Student: The target is a nuclear transport factor 2 family protein from the Terrabacteria group: MRRARGRDRAAQRHRRGLPGGCLVSETAPAELTREDREELVALGHAYAFAADARDFEGFAALFTPDGVLIPSRGRYDGREAIAKGVSGLRRYDRTYHFVGQSRFWVEDGVVRGETYCIAHHFTETEDEGTRDRVMYIHYRDVYARHEGAWRFAHRELGVVWAGQEDKPDGPS

The starting antibody Fv is: VH: QVQLQESGPGLVKPSQTLSLTCSFSGFSLSEDDVAVGWIRQPSGKGLEWLAYIDYEDIKKYNPSLKSRLTISKDTSKNQVSLKITSVTAADTAVYFCAREDDAGSAYWGQGTLVTVSS VL: DIQMTQSTSSLSASVGDRVTITCRASQRISLFLAWYQQKPGKAVKLLIYYASKLQSGVPSRFSGSGSGTDYTLTISSLQQEDFATYFCQQSLSSPPTFGQGTKLEIK

Folding the sequences together gives this model.
């Protein structure tokens, strides 16, 4: 299994290239409320729904305006780049992101979280079967409030495992 | 410097199989996250996208032609091939290969003319 | 399939003119629109991607705009080398489809 990381190491958060005060959200609470945790879980679900629905503009809106998405390969800075980058999912006939457990915490005034996901990427094969590329994903996130709502400030996708299976086109 | 070049038979008889090869340099389908696709243009007409194959061996075909098209790659030779079965005069066109990425098709070959005639 | 329509098949203009070429999609394409230039005997050249982004090496007199279903390519001051055929292409949905082209001719 190979873990993909950004060019500048996993610890780089690209803060140096971001607009100054525009990144500053409200000061993070000392502890997250139950309401905060529920909203952060819903944000992770919205990400999956938008990706699978091919709503790339809606997907990018889940990030702060200068938010960063680091997939297994590459890096997208800002909403426009994020929308264009996630549109690469069009290579697959259908995708299915199944979101698992999440947890959230406050560390040095920053709201962080991690979320597990199993993502399926389906393509039709030439023999009318289906190829299923499966990724077991560990998201590592930073959140910020923007316009009264929680958004991703940073999401890094770690690939825990990836594999592929061709399924015949049969009665299943 | 990215370059692509098409090669083909020039003349093909109706009902036969048209085979085309795209040879490229300056990138590879084993090391770069890109695709190579085929586009054709009948004389004085518009462009019609045919197929592509990408670095993960994902293949896409124009649905109107899918039953007649086969795309393949030979990564060690930096080549992509397209076959079109059961050709007719409607398949007479200039055939281009191009590299496709997030920005679109920024790199095209010069094209090769294929004429379908008895 | 998403149909791409360039309502003008041929357009005459003079060097120095401002030229606008339009392209309409049969449904919203969310800025996944590119413009290409084709000259006889030359490789096809990408000008604009993502509706408004200028490809590297393309002169700044070329610009793209639009949203939803309606997109335009503008040449702010036409040069002799700009006489060519221009195609739009959507890439939101497979198959990626082209407009039928607009031939820009010298007046």
């Amino acid at each position: 299994m190979r873990r993909a990381r950004g060019r500048d190491r996993a610890a780089q958060r690209h803060r140096r290239g971001l607009p100054g005060g525009c990144l500053v959200s409200e000061t993070a609470p000392a502890e997250l409320t139950r309401e905060d945790r529920e909203e952060l879980v819903a944000l992770g679900h919205a990400y999956a729904f938008a990706a699978d629905a091919r709503d790339f503009e809606g997907f990018a809106a889940l990030f702060t305006p200068d938010g960063v998405l680091i997939p297994s390969r590459g890096r997208y800075d800002g909403r426009e780049a994020i929308a264009k980058g996630v549109s690469g999912l069009r290579r697959y006939d259908r995708t299915y992101h199944f979101v698992g457990q999440s947890r959230f915490w406050v560390e040095d005034g920053v709201v962080r979280g991690e979320t597990y996901c199993i993502a399926h990427h389906f393509t039709e094969t030439e023999d009318e079967g289906t190829r299923d590329r499966v990724m077991y994903i560990h998201y590592r996130d930073v959140y910020a409030r923007h316009e009264g709502a929680w958004r991703f400030a940073h999401r890094e996708l770690g690939v825990v495992w990836a594999g592929q299976e061709d399924k015949p086109d049969g009665p299943s | 410097q990215v370059q692509l070049q098409e090669s083909g038979p020039g003349l093909v008889k109706p009902s036969q199989t048209l085979s085309l090869t795209c040879s490229f340099s300056g990138f590879s389908l084993s090391e770069d996250d890109v695709a190579v696709g085929w586009i054709r243009q009948p004389s004085g007409k518009g462009l019609e996208w045919l197929a592509y194959i990408d670095y993960e061996d994902i293949k896409k075909y124009n649905p109107s032609l899918k039953s007649r098209l086969t795309i393949s790659k030979d990564t060690s030779k930096n080549q992509v091939s397209l076959k079109i079965t059961s050709v007719t005069a409607a398949d007479t066109a200039v055939y281009f290969c191009a590299r496709e990425d997030d920005a679109g098709s920024a790199y095209w070959g010069q094209g090769t003319l294929v004429t379908v005639s008895s | 399939d998403i149909q791409m329509t360039q309502s003008t098949s041929s357009l005459s203009a003079s060097v120095g003119d401002r030229v606008t070429i339009t392209c309409r999609a049969s449904q919203r394409i969310s800025l996944f629109l590119a413009w290409y230039q084709q000259k006889p005997g030359k490789a096809v050249k990408l000008l604009i991607y993502y509706a408004s982004k200028l490809q590297s090496g393309v002169p700044s007199r070329f610009s793209g705009s639009g949203s939803g279903t309606d997109y335009t390519l503008t040449i702010s001051s036409l040069q002799q080398e700009d006489f060519a055929t221009y195609f739009c292409q959507q890439s939101l949905s497979s198959p990626p489809t082209f407009g039928q082209g607009t031939k820009l001719e010298i007046k």

Tutor: All structures and binding changes here are computed predictions, unconfirmed by measurement.

Student: The first mutant is H:Y55W/H:E56D/L:L92Q, numbered sequentially along the heavy (H:) and light (L:) chains, with target residues unprefixed. H:Tyr55 rests against Arg91, H:Glu56 salt-bridges Arg91 and hydrogen-bonds to Tyr92, and L:Leu92 grazes Phe56 and Arg90. Would it improve on our reference, the starting design?

Tutor: No, it's predicted to be a lateral change, so the reference stays. H:Trp55 still meets Arg91, H:Asp56 pairs with Arg91 and Arg133, and L:Gln92 remains peripheral. H:Lys60 loses its hydrogen bond to the Arg91 backbone, so gains and losses may cancel.

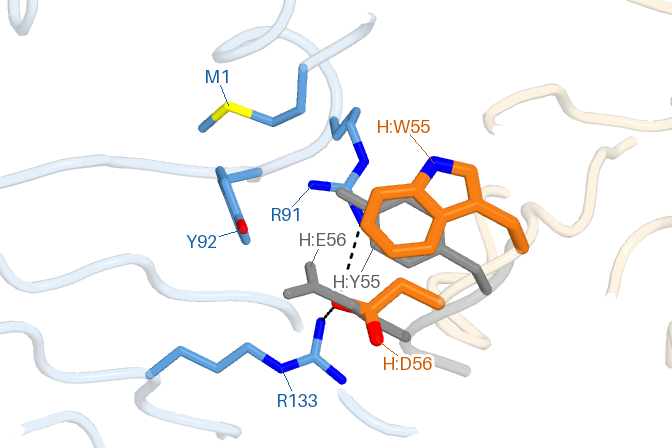
H:E56D and H:Y55W near Arg91, Tyr92 and Arg133, with old side chains gray, new ones orange and target residues blue. These views use one predicted model apiece and draw its polar contacts as dashes; the text follows the consensus of the predictions, so the two can differ.

Student: H:E56W/H:I58Q/H:K59R changes that glutamate, along with H:Ile58, which lies against Arg91, Tyr92 and Thr123, and H:Lys59, which pairs with Glu126. Does it favour binding or disfavour it?

Tutor: It strongly disfavours predicted binding. No reliable pose emerges, so I can only infer that removing an acid and a compact hydrophobic group beside Arg91 is costly.

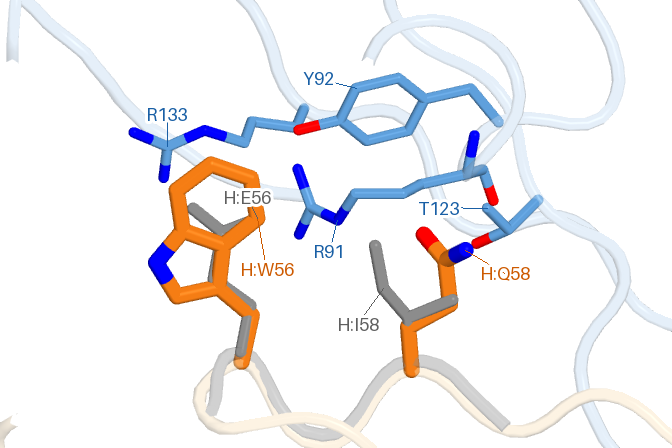
H:E56W and H:I58Q laid onto the reference pose, beside Arg91, Tyr92, Thr123 and Arg133.

Student: H:Y55R/L:Y50L replaces the ring on Arg91 and a tyrosine brushing Glu80, Ala83 and Lys84. Does it render the binder less effective?

Tutor: Yes, far less effective in the prediction, with no trustworthy placement. An arginine beside Arg91 could repel it, though the light-chain substitution may contribute.

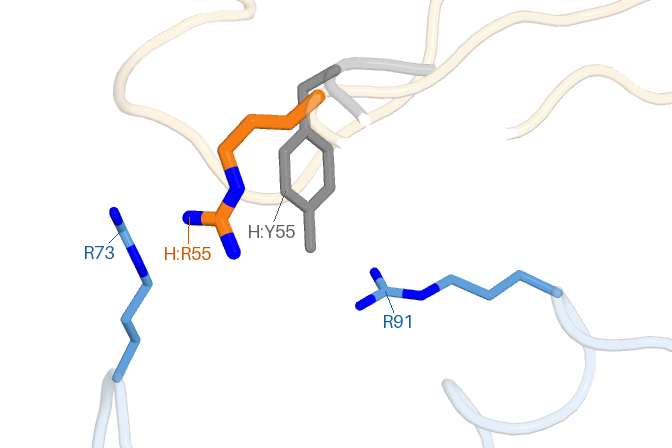
H:Y55R with the target's Arg73 and Arg91.

Student: H:E56R/L:F32L/L:Y50G alters the acid facing Arg91, the same light-chain tyrosine, and L:Phe32, which nestles against Phe56, Ser87 and Arg90. Does the binder become less sticky?

Tutor: Yes, it is expected to be much less sticky. Its contacts are uncertain, but reversing a charge near Arg91 while removing two aromatic rings plausibly harms both chains' fit.

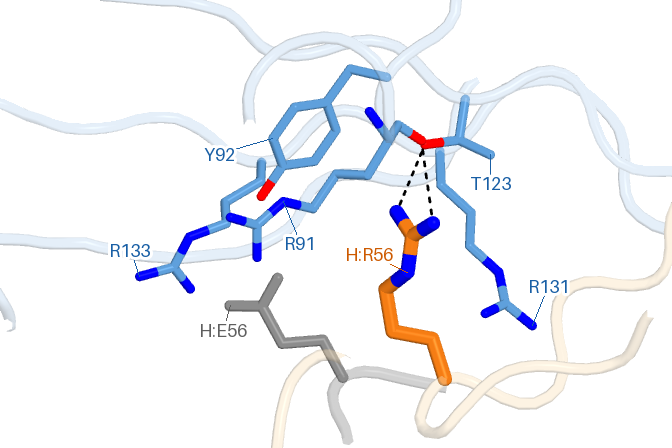
H:E56R among Arg91, Tyr92, Arg131 and Arg133.

Student: In H:S105L/L:S94F, neither original serine has a steady target contact. Is it affinity-enhancing, affinity-reducing or affinity-neutral?

Tutor: Affinity-neutral, as modelled. H:Leu105 makes no lasting contact, and L:Phe94 only skims Arg90. Meanwhile L:Phe32 loses its packing with Arg90, and H:Lys60 its bond to the Arg91 backbone. The added bulk seems to buy little here.

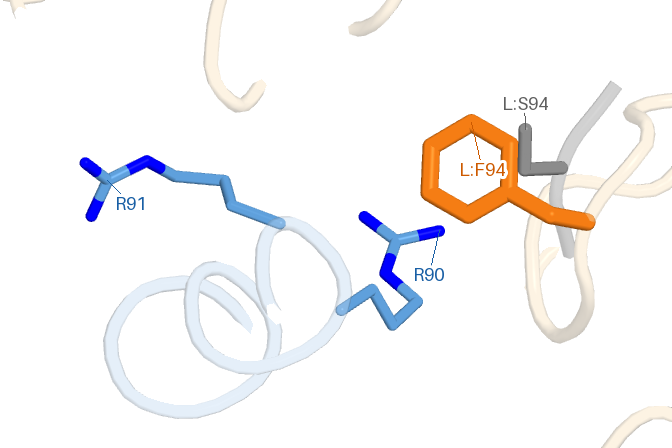
L:S94F beside Arg90 and Arg91.

Student: H:E56W/H:I58W replaces the glutamate and isoleucine that both meet Arg91 and Tyr92. Does it reduce the binder's hold?

Tutor: Yes, the predicted hold is greatly reduced, and no dependable complex appears. Two tryptophans may crowd this patch, and neither supplies the lost negative charge.

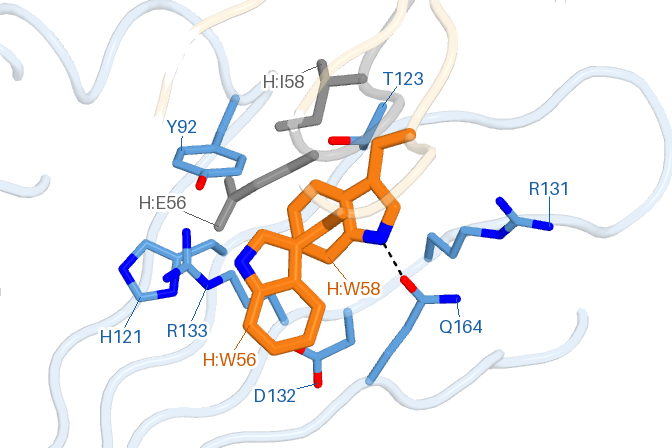
H:I58W and H:E56W near Tyr92, Thr123, Arg131 and Arg133.

Student: Take H:K60N/H:D102Y. H:Lys60 bonds to the Arg91 backbone and salt-bridges Asp93, while H:Asp102 just reaches Lys84. Would swapping the reference for this mutant be an improvement?

Tutor: No, it's a large predicted setback, with the pose unresolved. Asparagine is shorter than lysine and uncharged, so losing the Asp93 pairing is a plausible cause, as is the bulky new tyrosine.

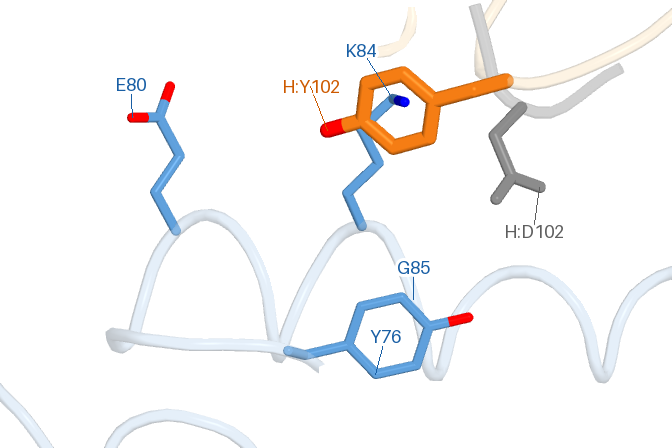
H:D102Y laid onto the reference pose, near Tyr76, Glu80, Lys84 and Gly85.

Student: H:K60D/H:Y61F changes that lysine and H:Tyr61, which leans on Glu126 and hydrogen-bonds to it. Is binding favoured or disfavoured?

Tutor: Heavily disfavoured, by computation. Without a credible pose, I can only suggest that aspartate repels Asp93 and that the tyrosine hydroxyl is missed. Both mutants lacking H:Lys60 fare badly, though neither isolates it.

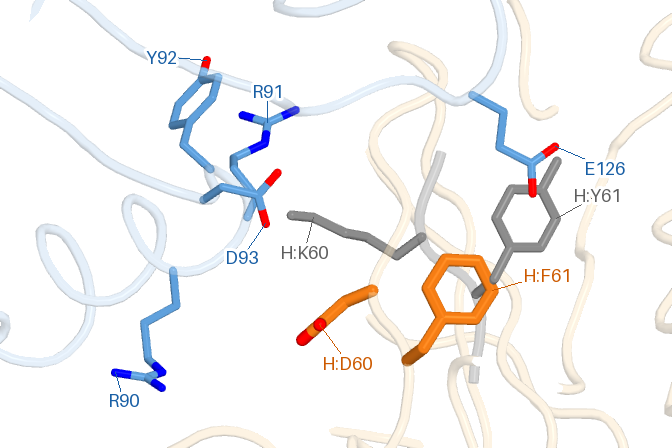
H:K60D and H:Y61F with Arg91, Asp93 and Glu126.

Student: L:F32G/L:S93R removes the ring lying against Phe56, Ser87 and Arg90, and a serine with no stable contact. Is the binder less effective?

Tutor: Yes, it is predicted to bind less effectively. L:Gly32 has no steady contact, and L:Arg93 merely brushes Arg54 and Arg90. The lost aromatic surface probably matters, and a positive charge near two arginines is unlikely to compensate.

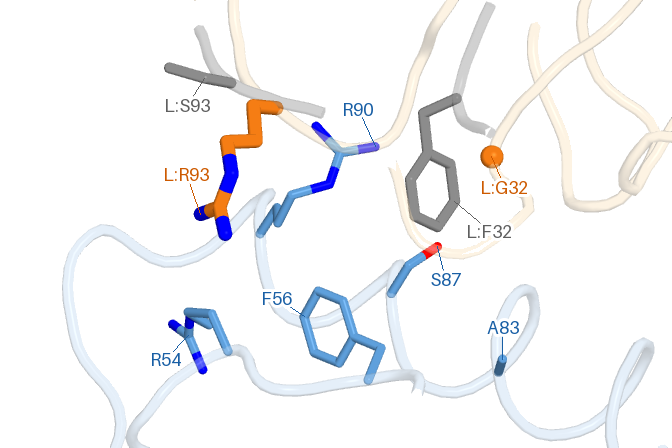
L:F32G and L:S93R near Arg54, Phe56, Ser87 and Arg90.

Student: H:D33Q/H:Y55Q replaces an aspartate salt-bridged to Arg73 and the tyrosine on Arg91. Does stickiness fall?

Tutor: Yes, the modelled binder is less sticky. H:Gln33 loses the bridge and only grazes Arg91, while H:Gln55 hydrogen-bonds to Arg91. That bond, and new packing of H:Glu56 against Arg133, apparently cannot repay the lost charge pair and ring.

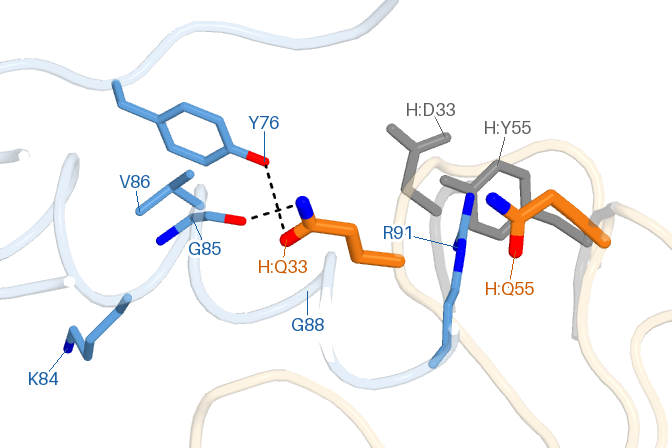
H:D33Q and H:Y55Q near Tyr76, Lys84, Gly88 and Arg91, with the old binder laid onto the new pose.

Student: H:Y55W/H:A103P changes the same tyrosine and an alanine in slight contact with Lys84. How would you categorise its effect on affinity?

Tutor: Affinity-enhancing in the prediction, so it becomes the reference. H:Trp55 keeps a ring on Arg91, H:Pro103 presses against Lys84, and H:Asp102 gains a salt bridge to Arg90. Proline may steady CDR-H3 against this target helix. Since H:Y55W also appears in a neutral mutant, I suspect the proline, but neither is tested alone.

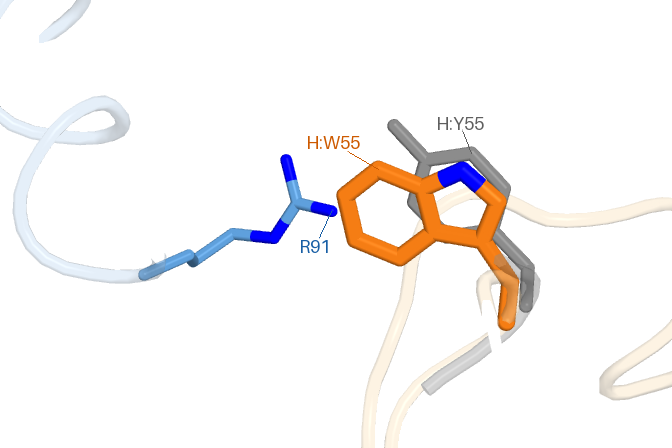
H:Y55W beside the target's Arg91.

Student: On that reference comes H:D102N/H:G104A/L:S94F. H:Asp102 pairs with Arg90 and bonds through its backbone to Lys84; the other two lack steady contacts. Is the hold reduced?

Tutor: No, the predicted hold becomes firmer, and this is the new reference. H:Asn102 keeps the backbone bond and hydrogen-bonds to Ser87, Arg90 and the Lys84 backbone. An amide both donates and accepts, which may suit this helix better than a charge. L:Phe94 settles against Arg90 and L:Tyr49 against Lys84, while H:Ala104 stays out of steady contact. The credit can't be apportioned.

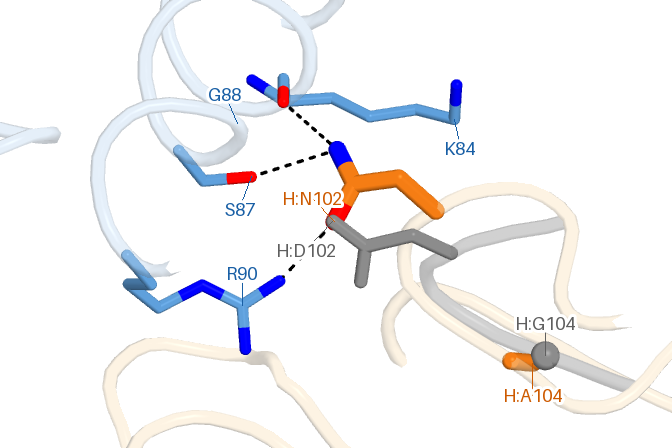
H:D102N and H:G104A with Lys84, Ser87, Gly88 and Arg90.

Student: H:N102R/L:Y50D replaces that hydrogen-bonding asparagine and L:Tyr50, now resting on Glu80 and Lys84. Would adopting it improve our binder?

Tutor: No, the computed result is a severe setback. H:Arg102 loses the hydrogen bonds and only skims Lys84 and its surroundings. L:Asp50 salt-bridges Lys84 but sits near the like-charged Glu80. Packing also disappears between L:Tyr49 and Lys84, and between H:Lys59 and Glu126. These costs probably outweigh the new bridge.

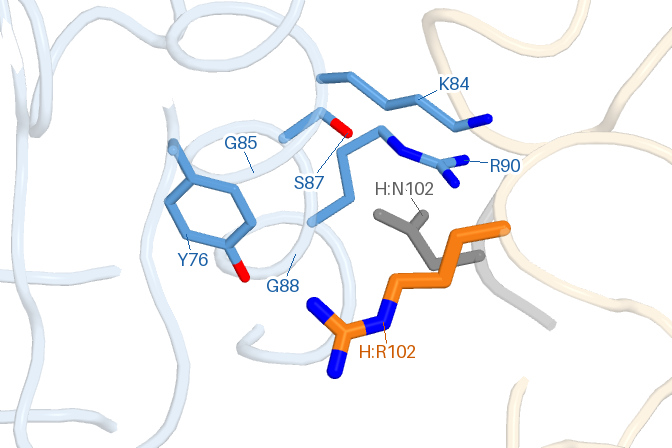
H:N102R near Tyr76, Lys84, Ser87 and Arg90.

Student: In L:S30G/L:L31M, the original serine lies against Glu57 and the leucine just brushes it. Does this favour binding or disfavour it?

Tutor: It favours predicted binding and is carried forward. L:Gly30 has no steady contact, L:Met31 still only brushes Glu57, and L:Leu92 loses its packing with Phe56. The contacts don't explain the gain.

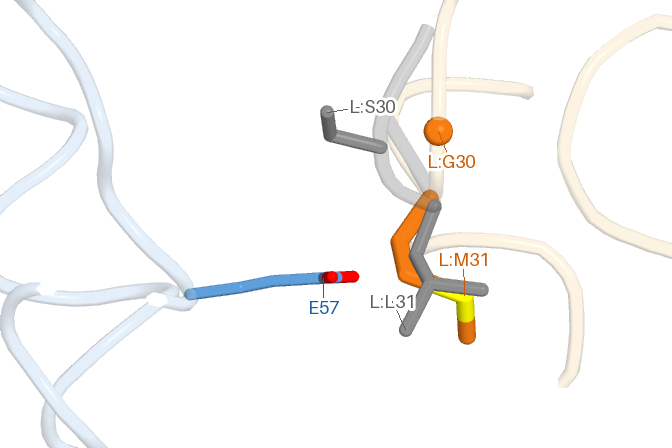
L:S30G and L:L31M beside Glu57.

Student: Which design is best overall?

Tutor: That one, predicted to bind far better than the start, with a confidently modelled interface. It carries H:Y55W/H:D102N/H:A103P/H:G104A/L:S30G/L:L31M/L:S94F, and its sequence is: VH: QVQLQESGPGLVKPSQTLSLTCSFSGFSLSEDDVAVGWIRQPSGKGLEWLAYIDWEDIKKYNPSLKSRLTISKDTSKNQVSLKITSVTAADTAVYFCAREDNPASAYWGQGTLVTVSS VL: DIQMTQSTSSLSASVGDRVTITCRASQRIGMFLAWYQQKPGKAVKLLIYYASKLQSGVPSRFSGSGSGTDYTLTISSLQQEDFATYFCQQSLSFPPTFGQGTKLEIK

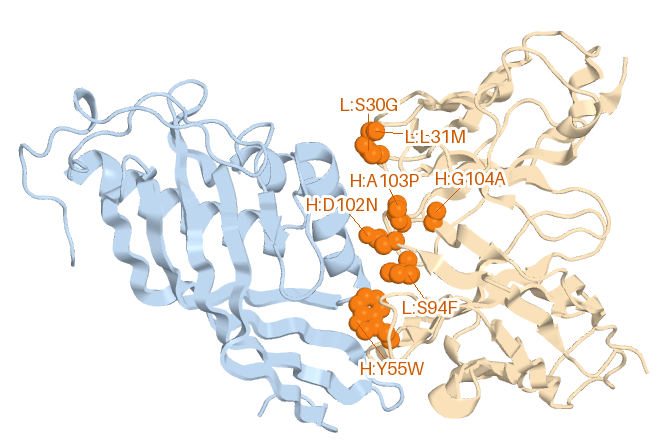
The final complex, with the target pale blue, the binder pale orange and side chains that differ from the start as orange spheres.

Student: What does this target want from a binder?

Tutor: The substitutions come in groups, so individual preferences are inferences. Around Arg91, the predictions favour acids at H:54 and H:56, an aromatic ring at H:55 and a compact hydrophobic residue like H:Ile58. They favour keeping the surrounding polar pairs too: H:Asp33 with Arg73, H:Lys60 with Asp93, and H:Lys59 and H:Tyr61 with Glu126. The bridges from H:Lys66 to Glu124 and L:Lys53 to Glu80 persist, although those residues, like H:Asp54, are never varied.

Along the helix from Glu80 to Arg90, they favour a small hydrogen-bonding amide at H:102, proline at H:103, and rings at L:32, L:49 and L:50. L:Phe94 is less certain, since its packing is not among the final design's main contacts.

Predicted binding suffers in mutants that put bulky or positive residues at H:56 or H:102, remove H:Lys60, or strip the rings from H:55, L:32 or L:50. Avoid those, and judge any new salt bridge by the charges beside it and the contacts it displaces.